Biochemist: Let's start with the surface of the target that this small binder covers. The target is a pyridoxamine 5'-phosphate oxidase N-terminal domain-containing protein from Actinomycetota, and the binder has 63 residues.
Target sequence: MNAPRVEQPVMPGYGVETPEWRGLPWEWAAERLVGTRNYWVVTASATGQPHSLPVWGVWHDAEQRFMFSCAHGSKKARNLASNPQMAFTNDDTVECVSVQGTAALVAEPARLSEWVDRYVAKYGAEVGPELGDFVRQNAVYEVTPSLAFSVIERADEFATRATRWRFAP
Starting binder: MGKFEALLQLMEYLADPGKIKKAHKLFQEIKKKEKDDPNVIFLAYTILFDHVDGPEKEEVLKN

The predicted pose of the binder on its target:
């Protein structure tokens, strides 16, 4: 999987179109996505009502896919059934990584097992051996990213390091 | 009932409007039993917030 394309953002009036601009490599964002314990997930109803809640999840960088789970009857599940568009972010607003894309239920058993194994590898030591069975009984979503964005909230890096990453369709 | 079984039961009660009071009671039992496990508490609160909105949410959280 090739790294997503690095783009200079267009932010009129914020000084981002500076000749000193040096885009962040995808590896910078990937480290933060991999290293995040709790992600914010934003979904929206069919009419656009947003819903934001933290989740546990897994970024698999080699595949460029994100996984999370929730209850089948949850608001996240209901929103995604009618509107698959969503976003997720890491938990650091100073070095933020915001990713938008589409979520789909994981239905194929082998793919589900791959995701459950990764999830248990990330969280299982803290919560015990039944975590995998718990997750398998929930809705498991796989997110295909389309676009990611970062700013660094430090004066010498805000304009020069603001970065957009575009994923291949 | 183990901790994950309790969380699954909470999800089941929350999916049924007729069992919201049972959901409330179970949530309080999970809070009491698991008060020293922040992972279970996180999961329980996020399950609750992801189902309950408005007056139902306020009633469950108050008790």
């Amino acid at each position: 999987m090739n790294a997503p394309r690095v783009e200079q953002p267009v932010m009129p009036g914020y000084g981002v179109e500076t000749p000193e601009w040096r885009g962040l490599p995808w590896e910078w964002a990937a480290e933060r996505l991999v290293g995040t314990r709790n992600y914010w997930v934003v979904t929206a109803s069919a009419t656009g009502q947003p819903h934001s809640l933290p989740v546990w999840g897994v970024w698999h960088d080699a595949e460029q896919r994100f996984m999370f789970s929730c209850a089948h009857g949850s608001k996240k599940a209901r929103n995604l059934a009618s509107n698959p568009q969503m976003a997720f972010t890491n938990d650091d607003t100073v070095e933020c990584v915001s990713v938008q894309g589409t979520a789909a239920l994981v239905a194929e058993p082998a793919r589900l097992s791959e995701w459950v194994d990764r999830y248990v590898a990330k969280y299982g030591a803290e919560v015990g051996p039944e975590l995998g069975d718990f997750v398998r009984q929930n809705a498991v979503y796989e997110v295909t990213p389309s676009l990611a964005f970062s700013v660094i909230e430090r004066a010498d890096e805000f304009a020069t390091r603001a970065t957009r990453w575009r994923f291949a369709p | 009932m183990g901790k994950f079984e309790a969380l699954l039961q909470l999800m089941e009660y929350l999916a049924d409007p007729g069992k919201i009071k049972k959901a409330h009671k179970l949530f309080q039992e999970i809070k009491k039993k698991e008060k020293d496990d922040p992972n279970v508490i996180f999961l329980a609160y996020t399950i609750l917030f992801d189902h309950v909105d408005g007056p139902e949410k306020e009633e469950v959280l108050k008790n």
Which parts of the two proteins meet?

Structural biologist: Binder helices 1 and 3 do the work. On helix 1, K3 hydrogen-bonds to the backbone of the target's V127, and F4, L7, L8 and M11 lie along a target helix, mostly around F134. On helix 3, N39, F42 and L43 meet the target's W56 and its neighbours, while F49, D50 and H51 reach L53 and the stretch from G73 to K76. D53, just after that helix, forms a salt bridge with the target's K75. Bear in mind that the structures and the rankings alike come from a computational model; nobody has observed this binding in an experiment.

Biochemist: The first mutant has three mutations: M11W, N39A and F42M. What did the old residues do?

Structural biologist: M11 packs against the target's A71, F134 and N138. N39 hydrogen-bonds to R37 and touches W56 and V127, and F42 sits against N38, P54, V55 and W56. The mutant comes out behind in the prediction, so the starting design remains the best design so far. The model gives no reliable placement for the new side chains, and with three mutations together, none can be singled out for blame.

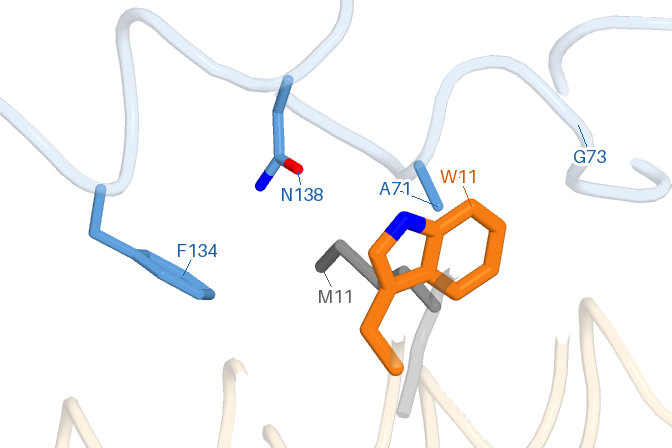
Close-up of M11W with the target's A71, G73, F134 and N138; the old side chain is gray, the new one orange and the target's residues blue. The close-ups each come from a single predicted structure, whose polar contacts are dashed; the text counts only contacts that most of the models share.

Biochemist: Next is F42K alone, so a lysine replaces the phenylalanine that rests on N38, P54, V55 and W56 of the target. How does it do?

Structural biologist: It ranks lower, and the best design so far is unchanged. The lysine's contacts can't be read with confidence. A likely reason is that a charged, flexible chain is a poor replacement for an aromatic ring against the largely nonpolar P54, V55 and W56.

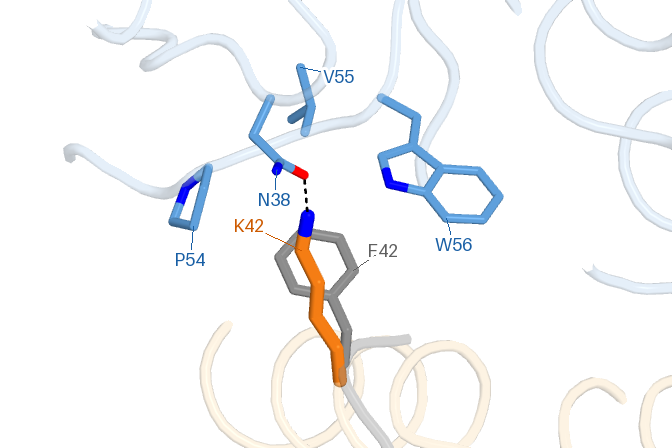
Close-up of F42K with the target's N38, P54, V55 and W56.

Biochemist: Then H51I, on binder helix 3. What does the histidine contribute?

Structural biologist: The binder's H51 hydrogen-bonds to the backbone of the target's G73 and packs on G73 and S74. Replacing it with isoleucine is predicted to be tolerated: the mutant ranks about level, and the best design so far stays. I51 touches A71 instead. Elsewhere, N39 gains a contact with the target's E126 and F42 loses N38. Perhaps the new nonpolar contact roughly offsets the lost hydrogen bond.

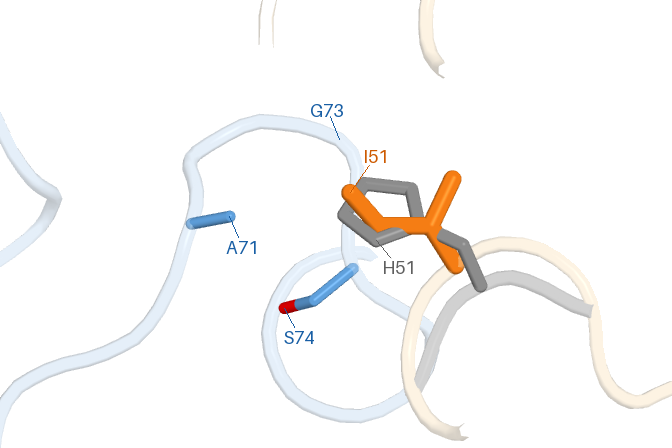
Close-up of H51I with the target's A71, G73 and S74.

Biochemist: One position earlier there is D50L. What does the aspartate hold on to?

Structural biologist: A great deal. Its side chain forms a salt bridge with the target's K76 and hydrogen-bonds to S74 and to the backbone of K75 and K76. Its own backbone also pairs with that of K75, and it packs on L53, S74 and K76. The predicted effect of D50L is negative, and the mutant is not carried forward. No dependable pose emerges for L50, but leucine has no charge to offer K76 and no polar group for those hydrogen bonds, which probably matters.

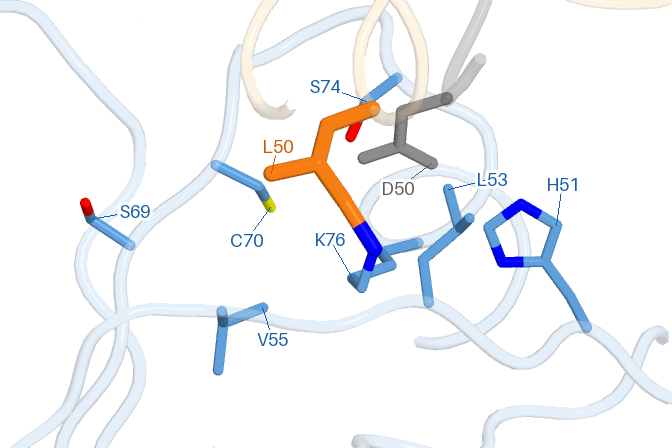
Close-up of D50L with the target's H51, L53, V55, S69, C70, S74 and K76.

Biochemist: Back on helix 1, L7Y puts a tyrosine where a leucine packs on the target's F134. Does the larger ring suit the site?

Structural biologist: Not according to the model: L7Y comes out behind, and the best design so far holds its place. Where the tyrosine goes is uncertain. It is bulkier than leucine and carries a polar hydroxyl, so it may fit less well beside F134.

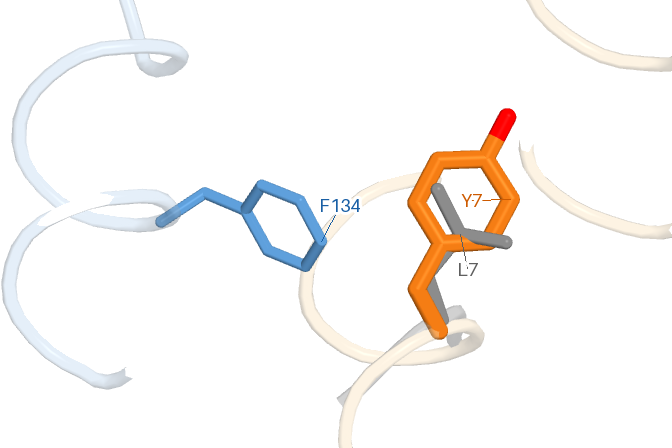
Close-up of L7Y with the target's F134.

Biochemist: Now H51F, at the histidine that contacts the target's G73 and S74. What happens with an aromatic, nonpolar side chain there?

Structural biologist: The mutant ranks higher and becomes the best design so far. F51 keeps the packing on G73 and S74 and adds A71, though it gives up the histidine's hydrogen bond to the G73 backbone. The isoleucine tried here reached A71 but lost the other two, so the broader nonpolar contact of phenylalanine is a plausible reason for the gain.

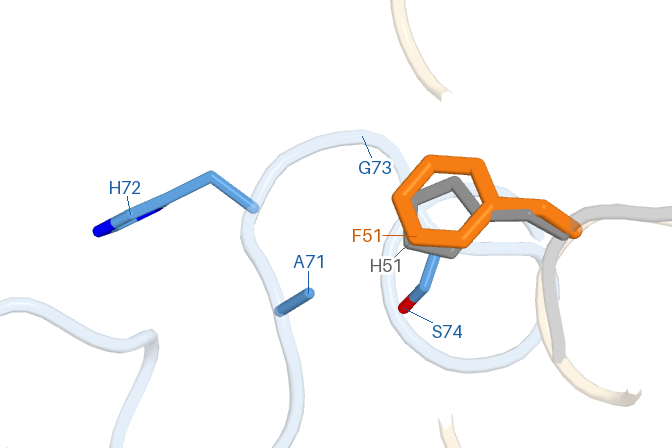
Close-up of H51F with the target's A71, H72, G73 and S74.

Biochemist: With F51 in place, M11Q swaps the methionine that packs on A71, F134 and N138 of the target. What does glutamine do?

Structural biologist: It ranks lower, so M11 stays in the best design so far. Q11 still touches A71 and gains a hydrogen bond to N138, but its packing on F134 is gone. The likely cost is nonpolar contact with that ring.

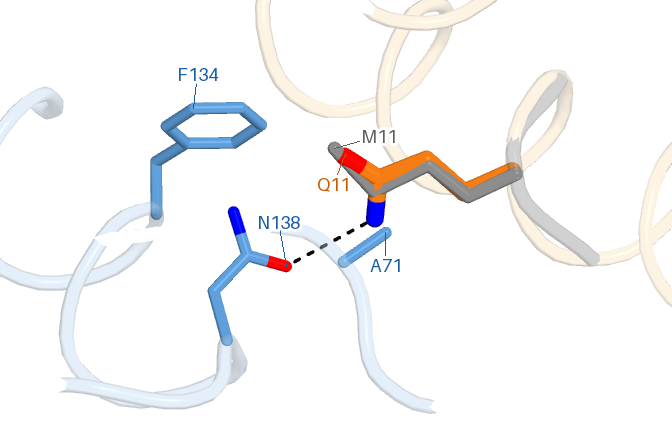
Close-up of M11Q with the target's A71, F134 and N138.

Biochemist: The next mutant combines F4Q, D50F and F51D. What is being replaced?

Structural biologist: F4 packs on the target's V127, E130, L131 and F134; D50 holds S74, K75 and K76; F51 covers A71, G73 and S74. Together the mutations are predicted to be severely damaging, and the best design so far is kept. None of the new side chains has a trustworthy pose. The mutant removes two nonpolar contacts and the charge facing K76, but the shares of the loss can't be separated.

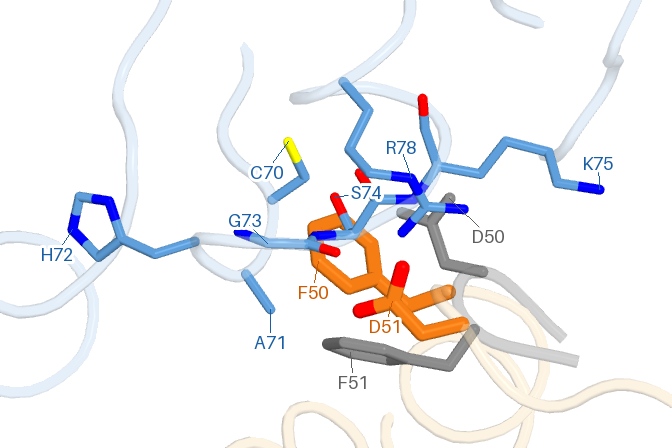
Close-up of D50F and F51D, with the mutant laid onto the earlier design's pose, and the target's C70, A71, H72, G73, S74, K75 and R78.

Biochemist: Another triple: F4I, L43A and D50S. F4 and D50 have the contacts you just described, and L43 packs on the target's W56. How does this one fare?

Structural biologist: It ranks far lower and is set aside. Again the model can't place the new residues reliably. Alanine is smaller than leucine, and serine is polar but lacks the aspartate's charge, so both could weaken the interface. How much each mutation costs is unknown.

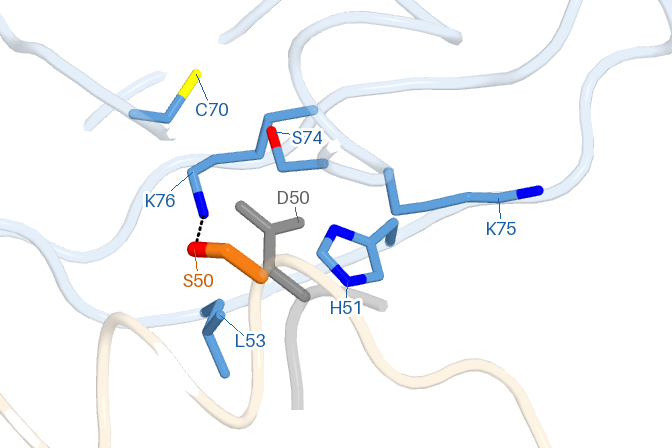
Close-up of D50S with the target's H51, L53, C70, S74, K75 and K76.

Biochemist: M11Q returns, now with F51T and D53E. M11 touches A71, F134 and N138, F51 packs on A71, G73 and S74, and D53 pairs with K75. What is the result?

Structural biologist: The predicted effect is negative, and the best design so far stands. Q11 again trades F134 for a hydrogen bond to N138. T51 makes only slight contact with its old neighbours, as expected of a smaller side chain. E53 keeps the salt bridge to K75 and adds one to R78, while D50 loses its hydrogen bond to S74. M11Q alone already ranked lower in this same design, so the part played by the other two is unclear.

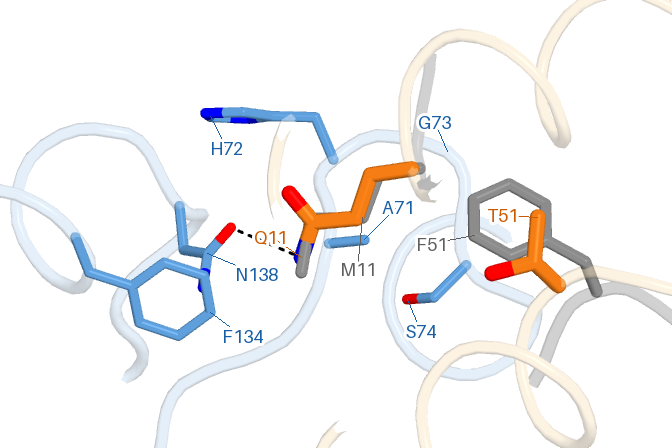
Close-up of M11Q and F51T with the target's A71, H72, G73, S74, F134 and N138.

Biochemist: Now K21E on helix 2, with E59F and V60F on helix 4. Do the original residues touch the target?

Structural biologist: None makes a lasting contact with it. The mutant comes out ahead in the prediction and becomes the best design so far. The new residues don't settle against the target either, so the contacts don't explain the gain, and it belongs to the three mutations as a set.

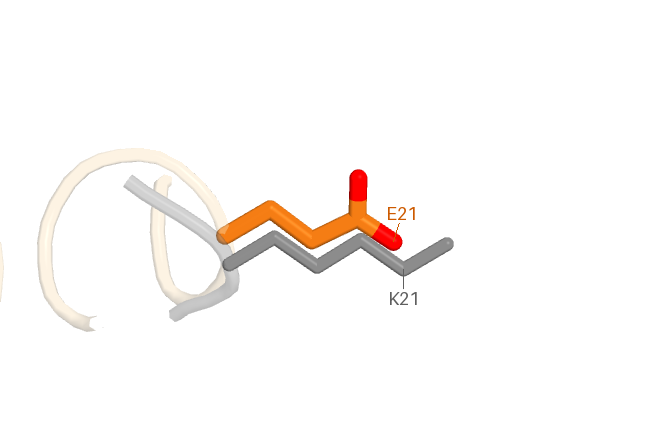
Close-up of K21E, with no target residue near enough to be drawn.

Biochemist: H24K, A44L and K57V come next, on helices 2, 3 and 4. Are these also away from the interface?

Structural biologist: Yes, the old residues have no steady contact with the target, and neither do the new ones. Together the mutations are predicted to be advantageous, and they are carried forward in the best design so far. An effect within the binder itself is possible, but the contacts can't show it, nor which mutation matters.

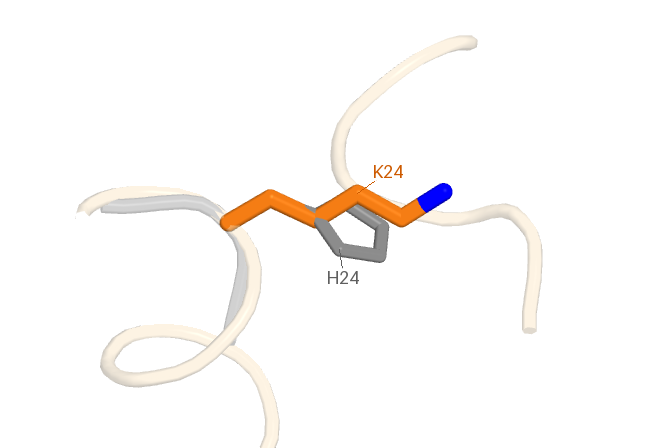
Close-up of H24K, with no target residue near enough to be drawn.

Biochemist: On that design, M11Q is tried with Q9K and I20L. Only M11 contacts the target, through A71, F134 and N138. Where does the mutant rank?

Structural biologist: About level, so the best design so far does not change. Q11 keeps A71, hydrogen-bonds to N138 and loses F134, as before. K9 and L20 find no steady partner on the target. Whether either one masks a cost from M11Q can't be told from this mutant.

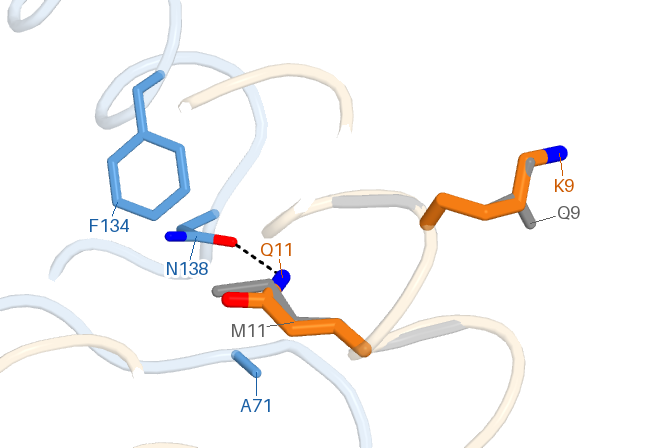
Close-up of M11Q and Q9K with the target's A71, F134 and N138.

Biochemist: Another combination: L7M, M11Q and D50K. L7 packs on F134, M11 on A71, F134 and N138, and D50 holds S74, K75 and K76. What does the model say?

Structural biologist: This mutant ranks much lower, and the best design so far is retained. No reliable contacts can be read for the new residues. D50K puts a positive charge where a negative one had met the target's lysines, so repulsion is a reasonable suspicion, though the mutations were not tested separately here.

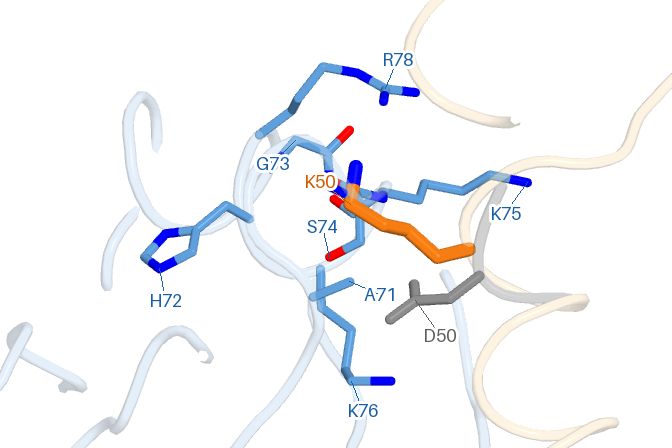
Close-up of D50K, with the mutant laid onto the earlier design's pose, and the target's A71, H72, G73, S74, K75, K76 and R78.

Biochemist: And M11Q by itself in this design, again replacing the methionine on A71, F134 and N138?

Structural biologist: Here it is predicted to be tolerated, with no clear change in rank, and M11 stays in the best design so far. The contacts are the same as before: A71 is kept, N138 gains a hydrogen bond and F134 is lost. The same swap ranked lower in the earlier design, so its cost seems to depend on the rest of the binder, for reasons the contacts don't reveal.

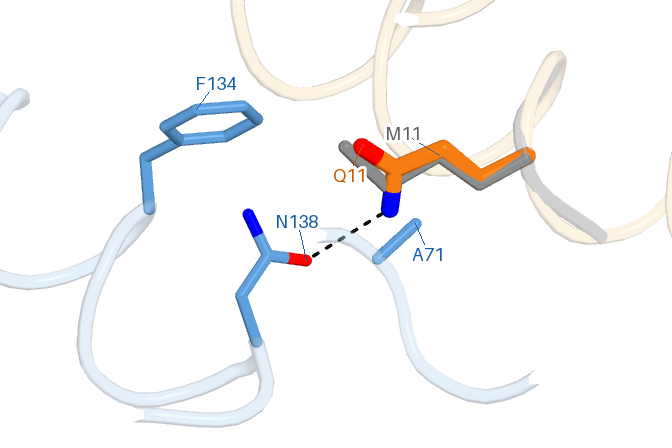
Close-up of M11Q with the target's A71, F134 and N138.

Biochemist: E12D shortens an acidic side chain on helix 1. Does E12 touch the target?

Structural biologist: Not steadily, and D12 doesn't either. The mutant ranks about the same, and the best design so far is unchanged. With the charge kept and no contact at stake, a neutral result is unsurprising.

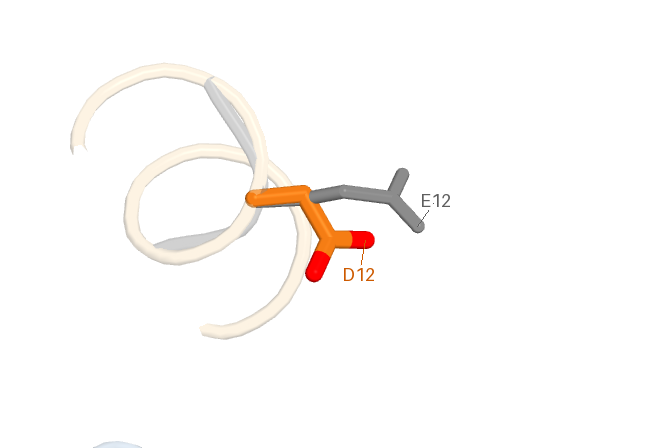
Close-up of E12D, with no target residue near enough to be drawn.

Biochemist: That was the last mutant. Which design finishes on top?

Structural biologist: The one carrying H51F, then K21E, E59F and V60F, then H24K, A44L and K57V. It is predicted to rank far above the starting binder.
Final design: MGKFEALLQLMEYLADPGKIEKAKKLFQEIKKKEKDDPNVIFLLYTILFDFVDGPEVEFFLKN
Its modelled interface is confident and largely the original one, with F51 now on A71, G73 and S74, and N39 also touching E126.

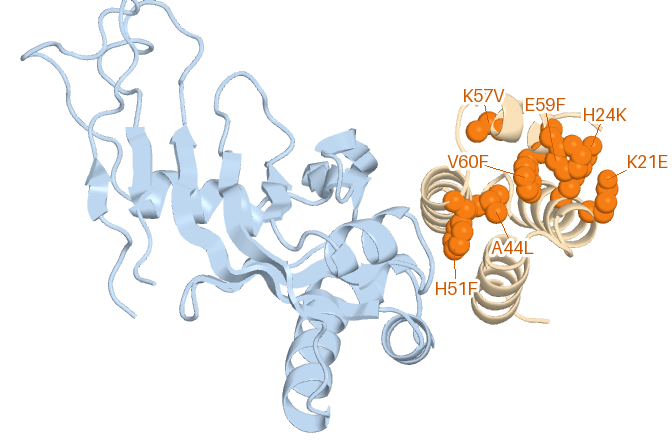
The whole final complex, with the target pale blue, the binder pale orange and the side chains that differ from the start shown as orange spheres.

Biochemist: So what does this target want from a binder?

Structural biologist: The predictions favor an acidic residue at position 50, facing S74, K75 and K76. Leucine alone ranked lower there, and the mutants that included phenylalanine, serine or lysine all fell far behind, though in company with other mutations. Position 51 favors a broad aromatic, nonpolar side chain over A71, G73 and S74; isoleucine merely matched histidine.

Position 42 favors an aromatic residue against P54, V55 and W56, and lysine is best avoided. Leucine at position 7 suits F134 better than tyrosine does. Keeping F4 on the target's helix and L43 on W56 is sensible, but they were changed only in combinations, so the evidence is weaker. At position 11, methionine is the safer choice, while glutamine may be acceptable in some versions of the binder.

Finally, residues away from the interface deserve attention too: two sets of such mutations raised the predicted rank, for reasons the contacts leave open.